A minibinder against a Roadblock/LAMTOR2 domain-containing protein from Streptosporangium saharense

Target sequence: MELRDEVRQEMARLRERIPDVDGSVVCSADGLTIASDMDGGFAEQTGALSSALLALSRRMANMTGKGAFEETLVSAGEGYAVLYAAGPKIVLTVLARPGTNLGLLRLEGRKTAANLAAITSRVWTTQ

Starting binder, 78 residues: SSKKRIRKVIIGKNGRVRGKFSPDERAVLELVKRRAKNMAKVWRKTPDEQILEAWAAGIIADVALEDPDLEVEVEIRD

The predicted pose of the binder on its target:
């Protein structure tokens, strides 16, 4: 099974578990989109923006002595974008509708990120 | 000495990187080149001026994480 297919399976499982998720993007920490299930044509831009936001968030966590980055929540008028580090090189971005259960979203997002980290570490290890 | 090293970096929208780095800053240079190459790929598909500031900020943040005593000043040009 190819890497992208395993990534897409994890993204699909997240949407099944959390109906309020209306899209997600998995990208490299340096800005290339690996997979996306968001509507519209903004997957590449979302990946680029997510990688930059991850870098800034990691810098902030380090500067303030809080340690390793875990998540960033962007709360907006029509929903949320939540970023998770999936290991050192991968970003998971989850888009959710307003009114989502944030506790459940964070729990499932962290689980999805951990699974993605495991999936992608096999590729980095063999390459 | 506790002085911070400062490097000026010019990045073309085609992904070319110009700047002077010392030999022991190779990891930083490769990090900047990788981000610049990826920026160029995104720019070619979707030229959106609003994301360029985010790309510059991401480069600066990555460099600070890689080498805390090094600071880059990033300018993106045509």
């Amino acid at each position: 099974m190819e890497l992208r297919d395993e990534v897409r399976q994890e993204m699909a499982r997240l949407r099944e578990r959390i109906p309020d998720v209306d899209g997600s993007v998995v990208c490299s920490a340096d800005g290339l989109t690996i997979a996306s299930d968001m509507d519209g044509g903004f997957a590449e831009q979302t990946g680029a923006l997510s990688s930059a936001l991850l870098a800034l968030s990691r810098r902030m966590a380090n500067m303030t002595g809080k340690g390793a980055f875990e998540e960033t929540l962007v709360s907006a008028g029509e929903g949320y974008a939540v970023l998770y580090a999936a290991g050192p090189k991968i970003v998971l971005t989850v888009l959710a509708r307003p009114g989502t259960n944030l506790g459940l979203l964070r729990l499932e997002g962290r689980k999805t990120a951990a699974n993605l980290a495991a999936i992608t570490s096999r590729v980095w290890t063999t390459q | 000495s506790s002085k911070k090293r400062i490097r000026k970096v010019i990045i073309g929208k085609n992904g070319r990187v110009r700047g002077k780095f010392s030999p022991d800053e190779r990891a930083v240079l490769e990090l900047v080149k990788r981000r610049a190459k990826n920026m160029a790929k995104v720019w070619r598909k979707t030229p959106d001026e609003q994301i360029l500031e985010a790309w510059a900020a991401g480069i600066i943040a990555d460099v600070a994480l890689e080498d805390p005593d090094l600071e880059v000043e990033v300018e993106i040009r045509d």

The site on the target has two parts: a short segment from S28 to L32, mostly loop and including the acidic D30, and a helical surface from E44 to N62. That surface is polar at one end (E44, Q45), largely nonpolar in the middle (A48, L49, A52, A55, L56) and basic toward the other end (R58, R59). The binder meets the site with two helices and the loop between them.

The structures and the gains or losses in binding described here are all predictions, not measurements. Each candidate is made from the working design, the best one so far, and compared with it. Residues below belong to the binder unless identified as the target's.

Candidate 1. A64K puts a lysine in helix 2, where the alanine rests against target R59. The change seems to hurt predicted binding. No reliable placement on the target emerges, possibly because the new positive charge is repelled by that arginine.

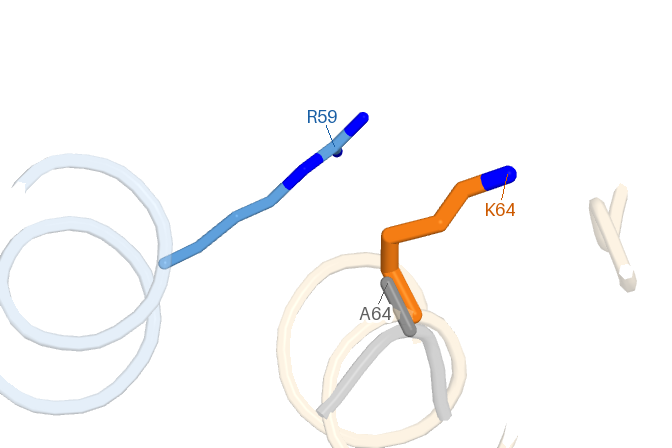
A64K beside target R59, with the old side chain in gray, the new one in orange and the target's residues in blue. The close-ups each come from a single predicted structure, whose polar contacts are dashed; the text follows the consensus of the predictions, so the two can differ.

Candidate 2. V42F enlarges a helix 1 valine that only grazes target G31, E44 and A48. With this change, the binder is predicted to bind more tightly, and V42F enters the working design. The phenylalanine lies against target E44 and Q45, so its ring probably fills space that valine cannot reach.

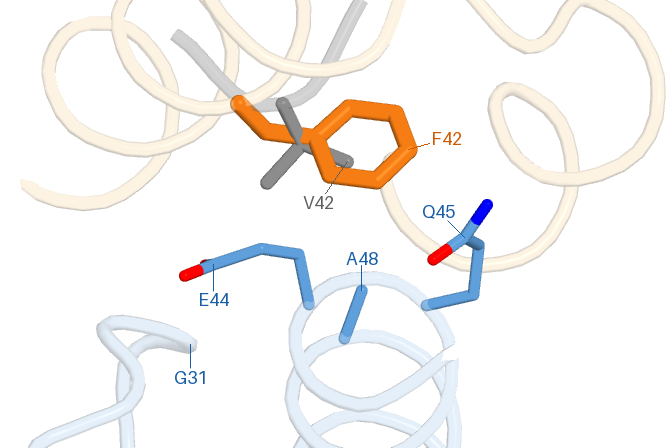
V42F with target G31, E44, Q45 and A48.

Candidate 3. R35L/L65A alters both helices. In helix 1, R35 lies against target D30 and hydrogen-bonds to target S51 and the backbone of target A29; in helix 2, L65 leans on target R58 and R59. The pair is expected to weaken binding greatly and is dropped. The complex can no longer be modelled with confidence. Lost hydrogen bonds, lost packing or both could be responsible.

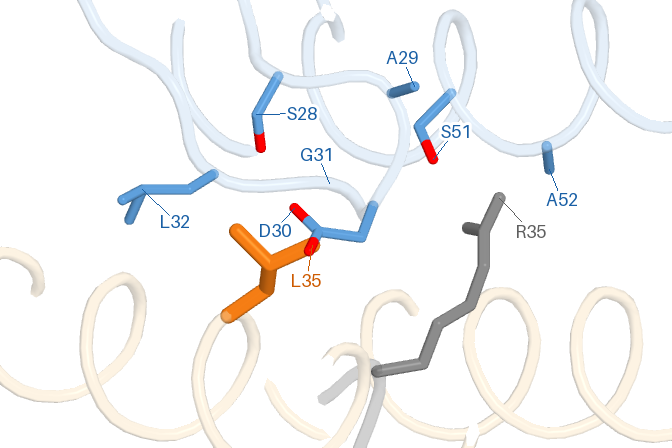
R35L overlaid on the earlier design's pose, near target A29, D30 and S51.

Candidate 4. E30R/W55F reverses the charge of a helix 1 residue with no lasting target contact and shrinks a helix 2 ring that sits on target G31 and A48. When you put both into the binder, predicted affinity rises, and both are kept. F55 touches the same target residues as the tryptophan, and R30 still has no regular partner. The smaller ring may fit better, or the added positive charge may suit the target's acidic residues from a distance; the two effects cannot be separated.

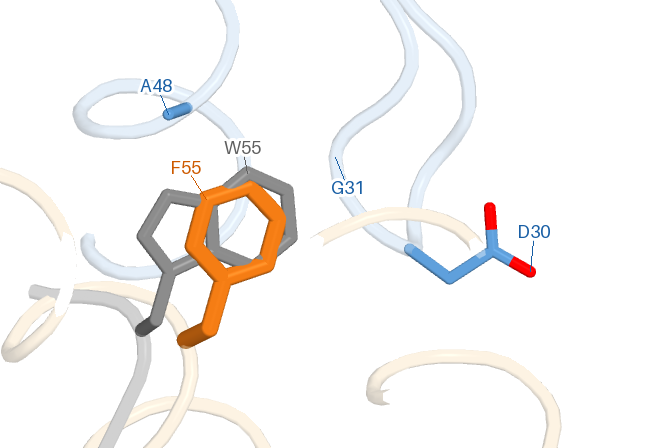
W55F with target D30, G31 and A48.

Candidate 5. K45L/D62S replaces the helix 1 lysine that forms a salt bridge with target E44, along with a helix 2 aspartate that just brushes target A55. Relative to the working design, the result is a much poorer binder in the prediction. It has no dependable bound arrangement. Leucine cannot make the salt bridge, which is a plausible cause, although D62S may contribute.

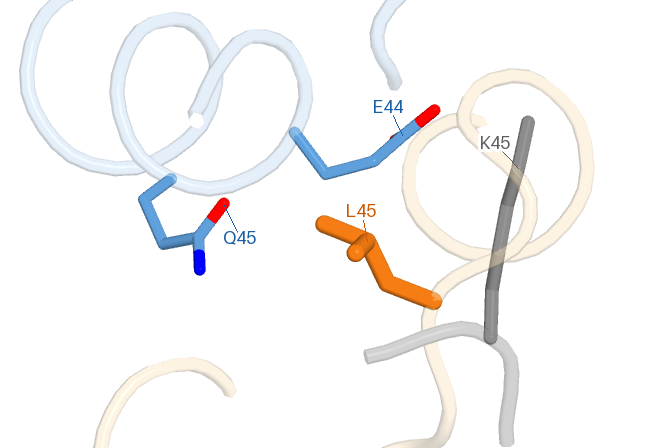
K45L overlaid on the earlier design's pose, with target E44 and Q45.

Candidate 6. K45Y/G58Y puts tyrosines in place of the lysine paired with target E44 and a helix 2 glycine in faint contact with target A52 and A55. These changes seem to hurt predicted binding badly. The binder's position becomes uncertain. Besides the loss of the charge pair, a ring at position 58 may leave the helices too little room to approach each other.

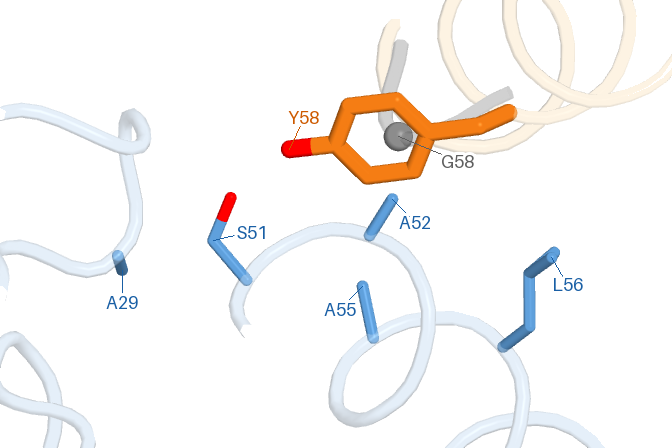
G58Y with target A29, S51, A52, A55 and L56.

Candidate 7. A54V adds bulk to a helix 2 alanine that sits against target L49. Once valine is in place, the binder is modelled as binding far more loosely. No convincing complex is found. The likely reading is that this spot fits a methyl group but not a branched side chain; valine also favors helices less than alanine does.

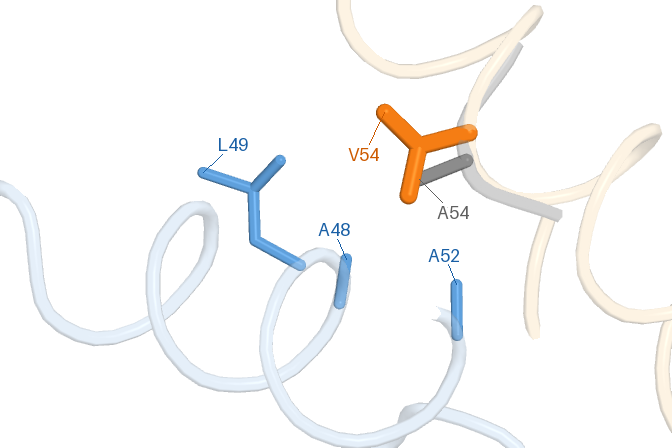
A54V with target A48, L49 and A52.

Candidate 8. P47K replaces a proline in the loop between the helices that makes no consistent contact with the target. It is expected to improve binding greatly and joins the working design. The lysine finds no consistent partner either, while K41 loses its contact with target L32 and T46 its contact with target Q45. The contacts do not explain the gain, though a loop freed of proline might let the helices settle better.

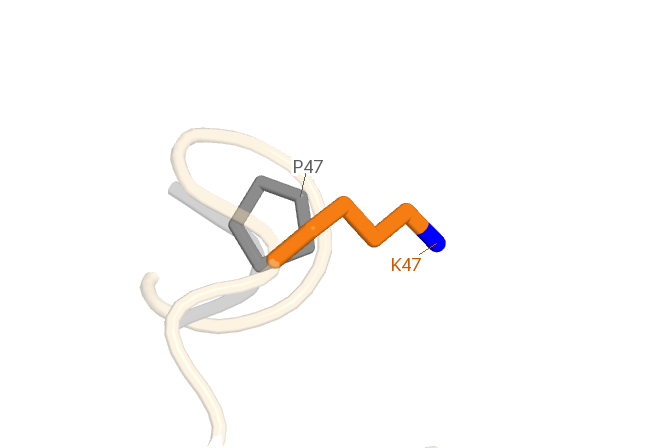
P47K, with no target residue close enough to be drawn.

Candidate 9. L65E puts an acid in place of the helix 2 leucine lying against target R58, R59 and N62. When you make this change, computed affinity falls. The glutamate hydrogen-bonds to target N62 but loses the packing and forms no salt bridge with either arginine. Nonpolar contact along these side chains appears to be worth more here than an opposite charge.

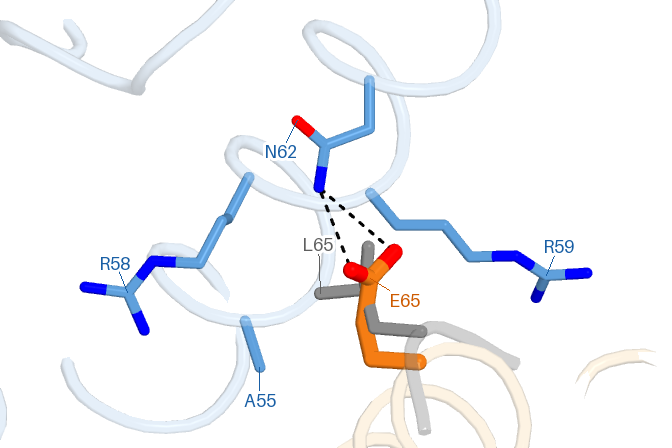
L65E with target A55, R58, R59 and N62.

Candidate 10. K45H/G58R again changes the lysine that pairs with target E44 and the glycine that skims target A52 and A55. Compared with the working design, this makes a far poorer predicted binder. It cannot be placed reliably. Histidine is shorter than lysine and mostly uncharged, and arginine may crowd the target helix, so either change could account for the loss.

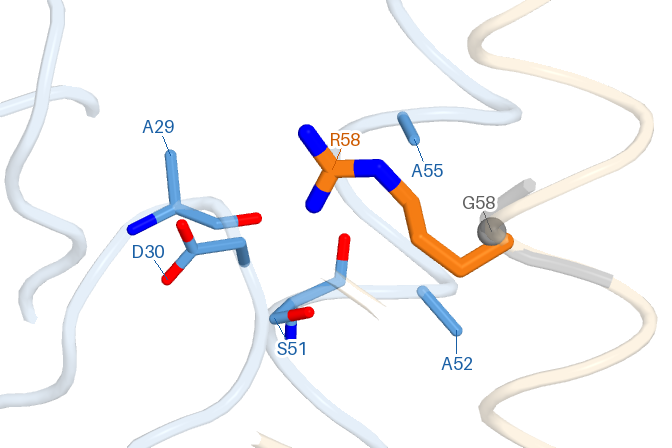
G58R overlaid on the earlier design's pose, near target S51, A52 and A55.

Candidate 11. N38L replaces a helix 1 asparagine that nestles against target D30 and hydrogen-bonds to both its side chain and its backbone. The change seems to do severe harm to predicted binding. The model settles on no trustworthy complex. Leucine is similar in size but its side chain cannot hydrogen-bond, which suggests that the polar amide is what matters.

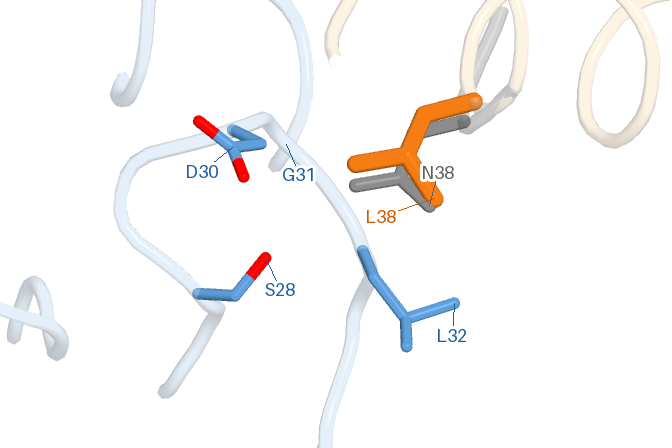
N38L with target S28, D30, G31 and L32.

Candidate 12. F42V restores the original valine where phenylalanine now covers target E44, Q45 and A48. With valine back, the binder is predicted to hold the target more loosely, so F42 stays. V42 makes only glancing contact with target G31, L32 and E44. Elsewhere, I51 and A54 gain contact with target A48, while I51 loses target L49 and L65 loses target N62. The ring may therefore help seat helix 2 as well as fill its own space.

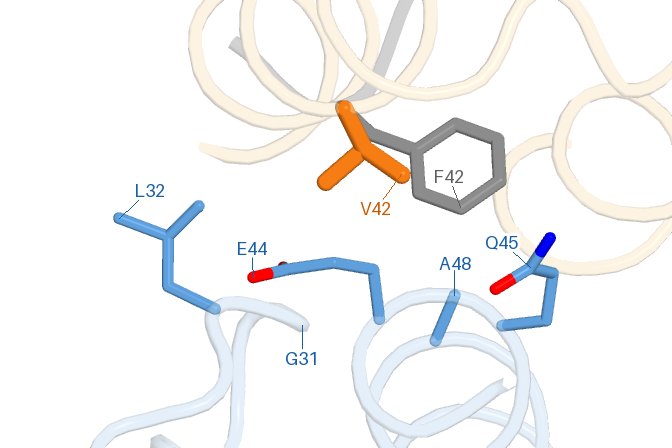
F42V with target G31, L32, E44, Q45 and A48.

Candidate 13. R34H/A64Y changes a helix 1 arginine salt-bridged to target D30 and the alanine next to target R59. Together they are expected to weaken binding sharply. H34 hardly reaches target D30, whereas Y64 lies against target R59, N62 and M63 and hydrogen-bonds to that asparagine. The lost salt bridge may outweigh these additions, or the tyrosine may itself be too bulky.

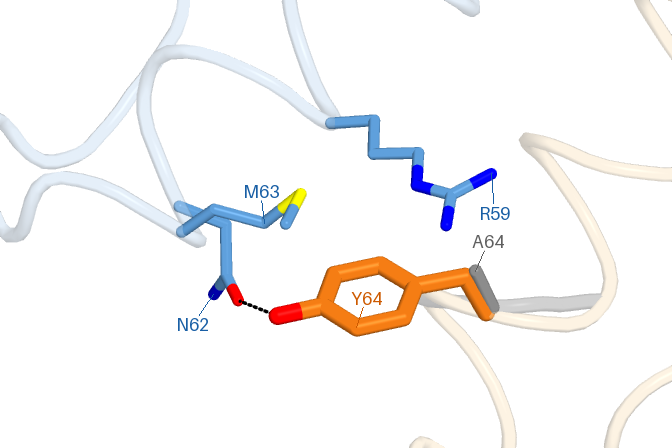
A64Y with target R59, N62 and M63.

Candidate 14. F42H/L65D puts polar residues in place of the phenylalanine on target E44, Q45 and A48 and the leucine on target R58, R59 and N62. When you introduce both, predicted affinity drops steeply. H42 touches target E44 and hydrogen-bonds to it and to the backbone of target G31. D65 scarcely meets target N62, and I51 loses contact with target L49. The new hydrogen bonds apparently do not make up for the lost nonpolar packing.

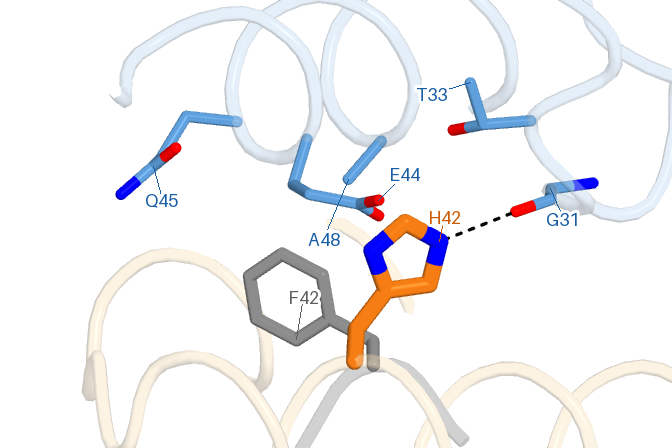
F42H with target G31, T33, E44, Q45 and A48.

Candidate 15. R35Q changes only the arginine that lies against target D30 and hydrogen-bonds to target A29 and S51. Relative to the working design, it gives a much weaker binder in the model. No clear binding position emerges. Glutamine can hydrogen-bond but probably lacks the reach and charge needed here, which also fits the result with leucine in candidate 3.

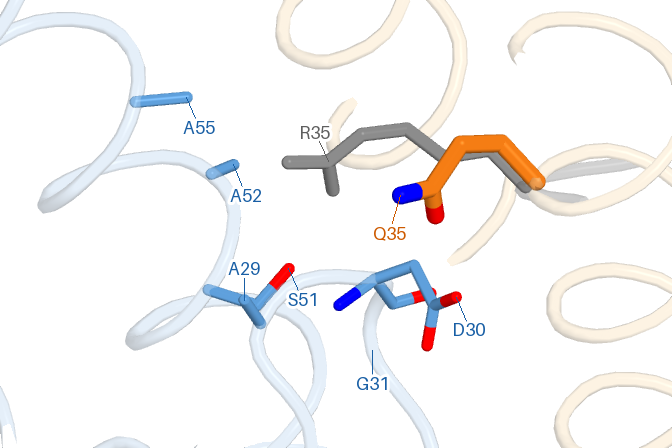
R35Q overlaid on the earlier design's pose, near target A29, D30 and S51.

Candidate 16. N38Q/A57R lengthens the asparagine bonded to target D30 and replaces a helix 2 alanine in light contact with target L56. The pair seems to hurt predicted binding heavily and is not kept. The bound arrangement is again uncertain. A longer amide may misalign the hydrogen bonds, and arginine may be too large or too polar beside the target's leucine.

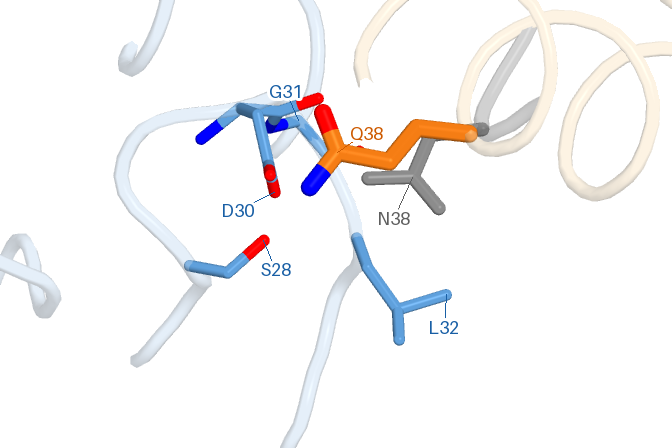
N38Q overlaid on the earlier design's pose, with target S28, D30, G31 and L32.

The best design overall is candidate 8, which carries E30R/V42F/P47K/W55F. It is predicted to bind far better than the starting binder, and its interface is modelled with confidence.

Final sequence: SSKKRIRKVIIGKNGRVRGKFSPDERAVLRLVKRRAKNMAKFWRKTKDEQILEAFAAGIIADVALEDPDLEVEVEIRD

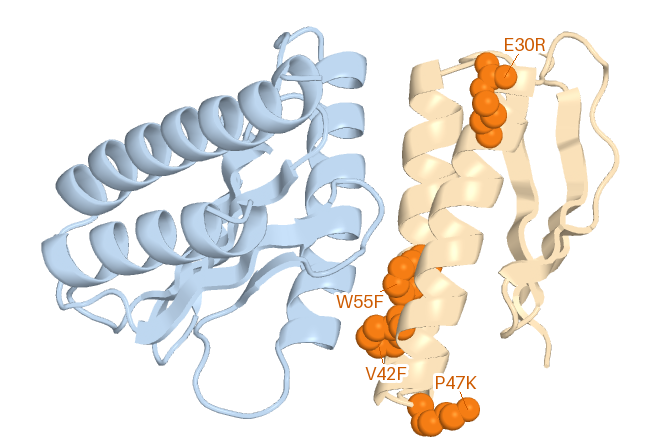
The whole final complex, with the target in pale blue, the binder in pale orange and the side chains that differ from the start as orange spheres.

Against this target, the predictions favor precise polar contacts at the loop around target D30: arginine at binder position 34 for the salt bridge, arginine at 35 to reach target A29 and S51, and asparagine at 38 for hydrogen bonds. Single changes support positions 35 and 38. The case for R34, and for K45 opposite target E44, rests on paired changes. D48 hydrogen-bonds to target Q45 but is untested.

Along the target's helical surface, the predictions favor nonpolar side chains sized to the space: phenylalanine at 42, alanine at 54 and leucine at 65, with I51, F55, A61 and A64 completing that face. They also prefer lysine to proline at loop position 47, although neither holds a target contact. They argue against valine at 42 or 54, an acid at 65 and lysine at 64. Large side chains at 57, 58 and 64 in general also look best avoided, though that evidence comes mostly from paired changes.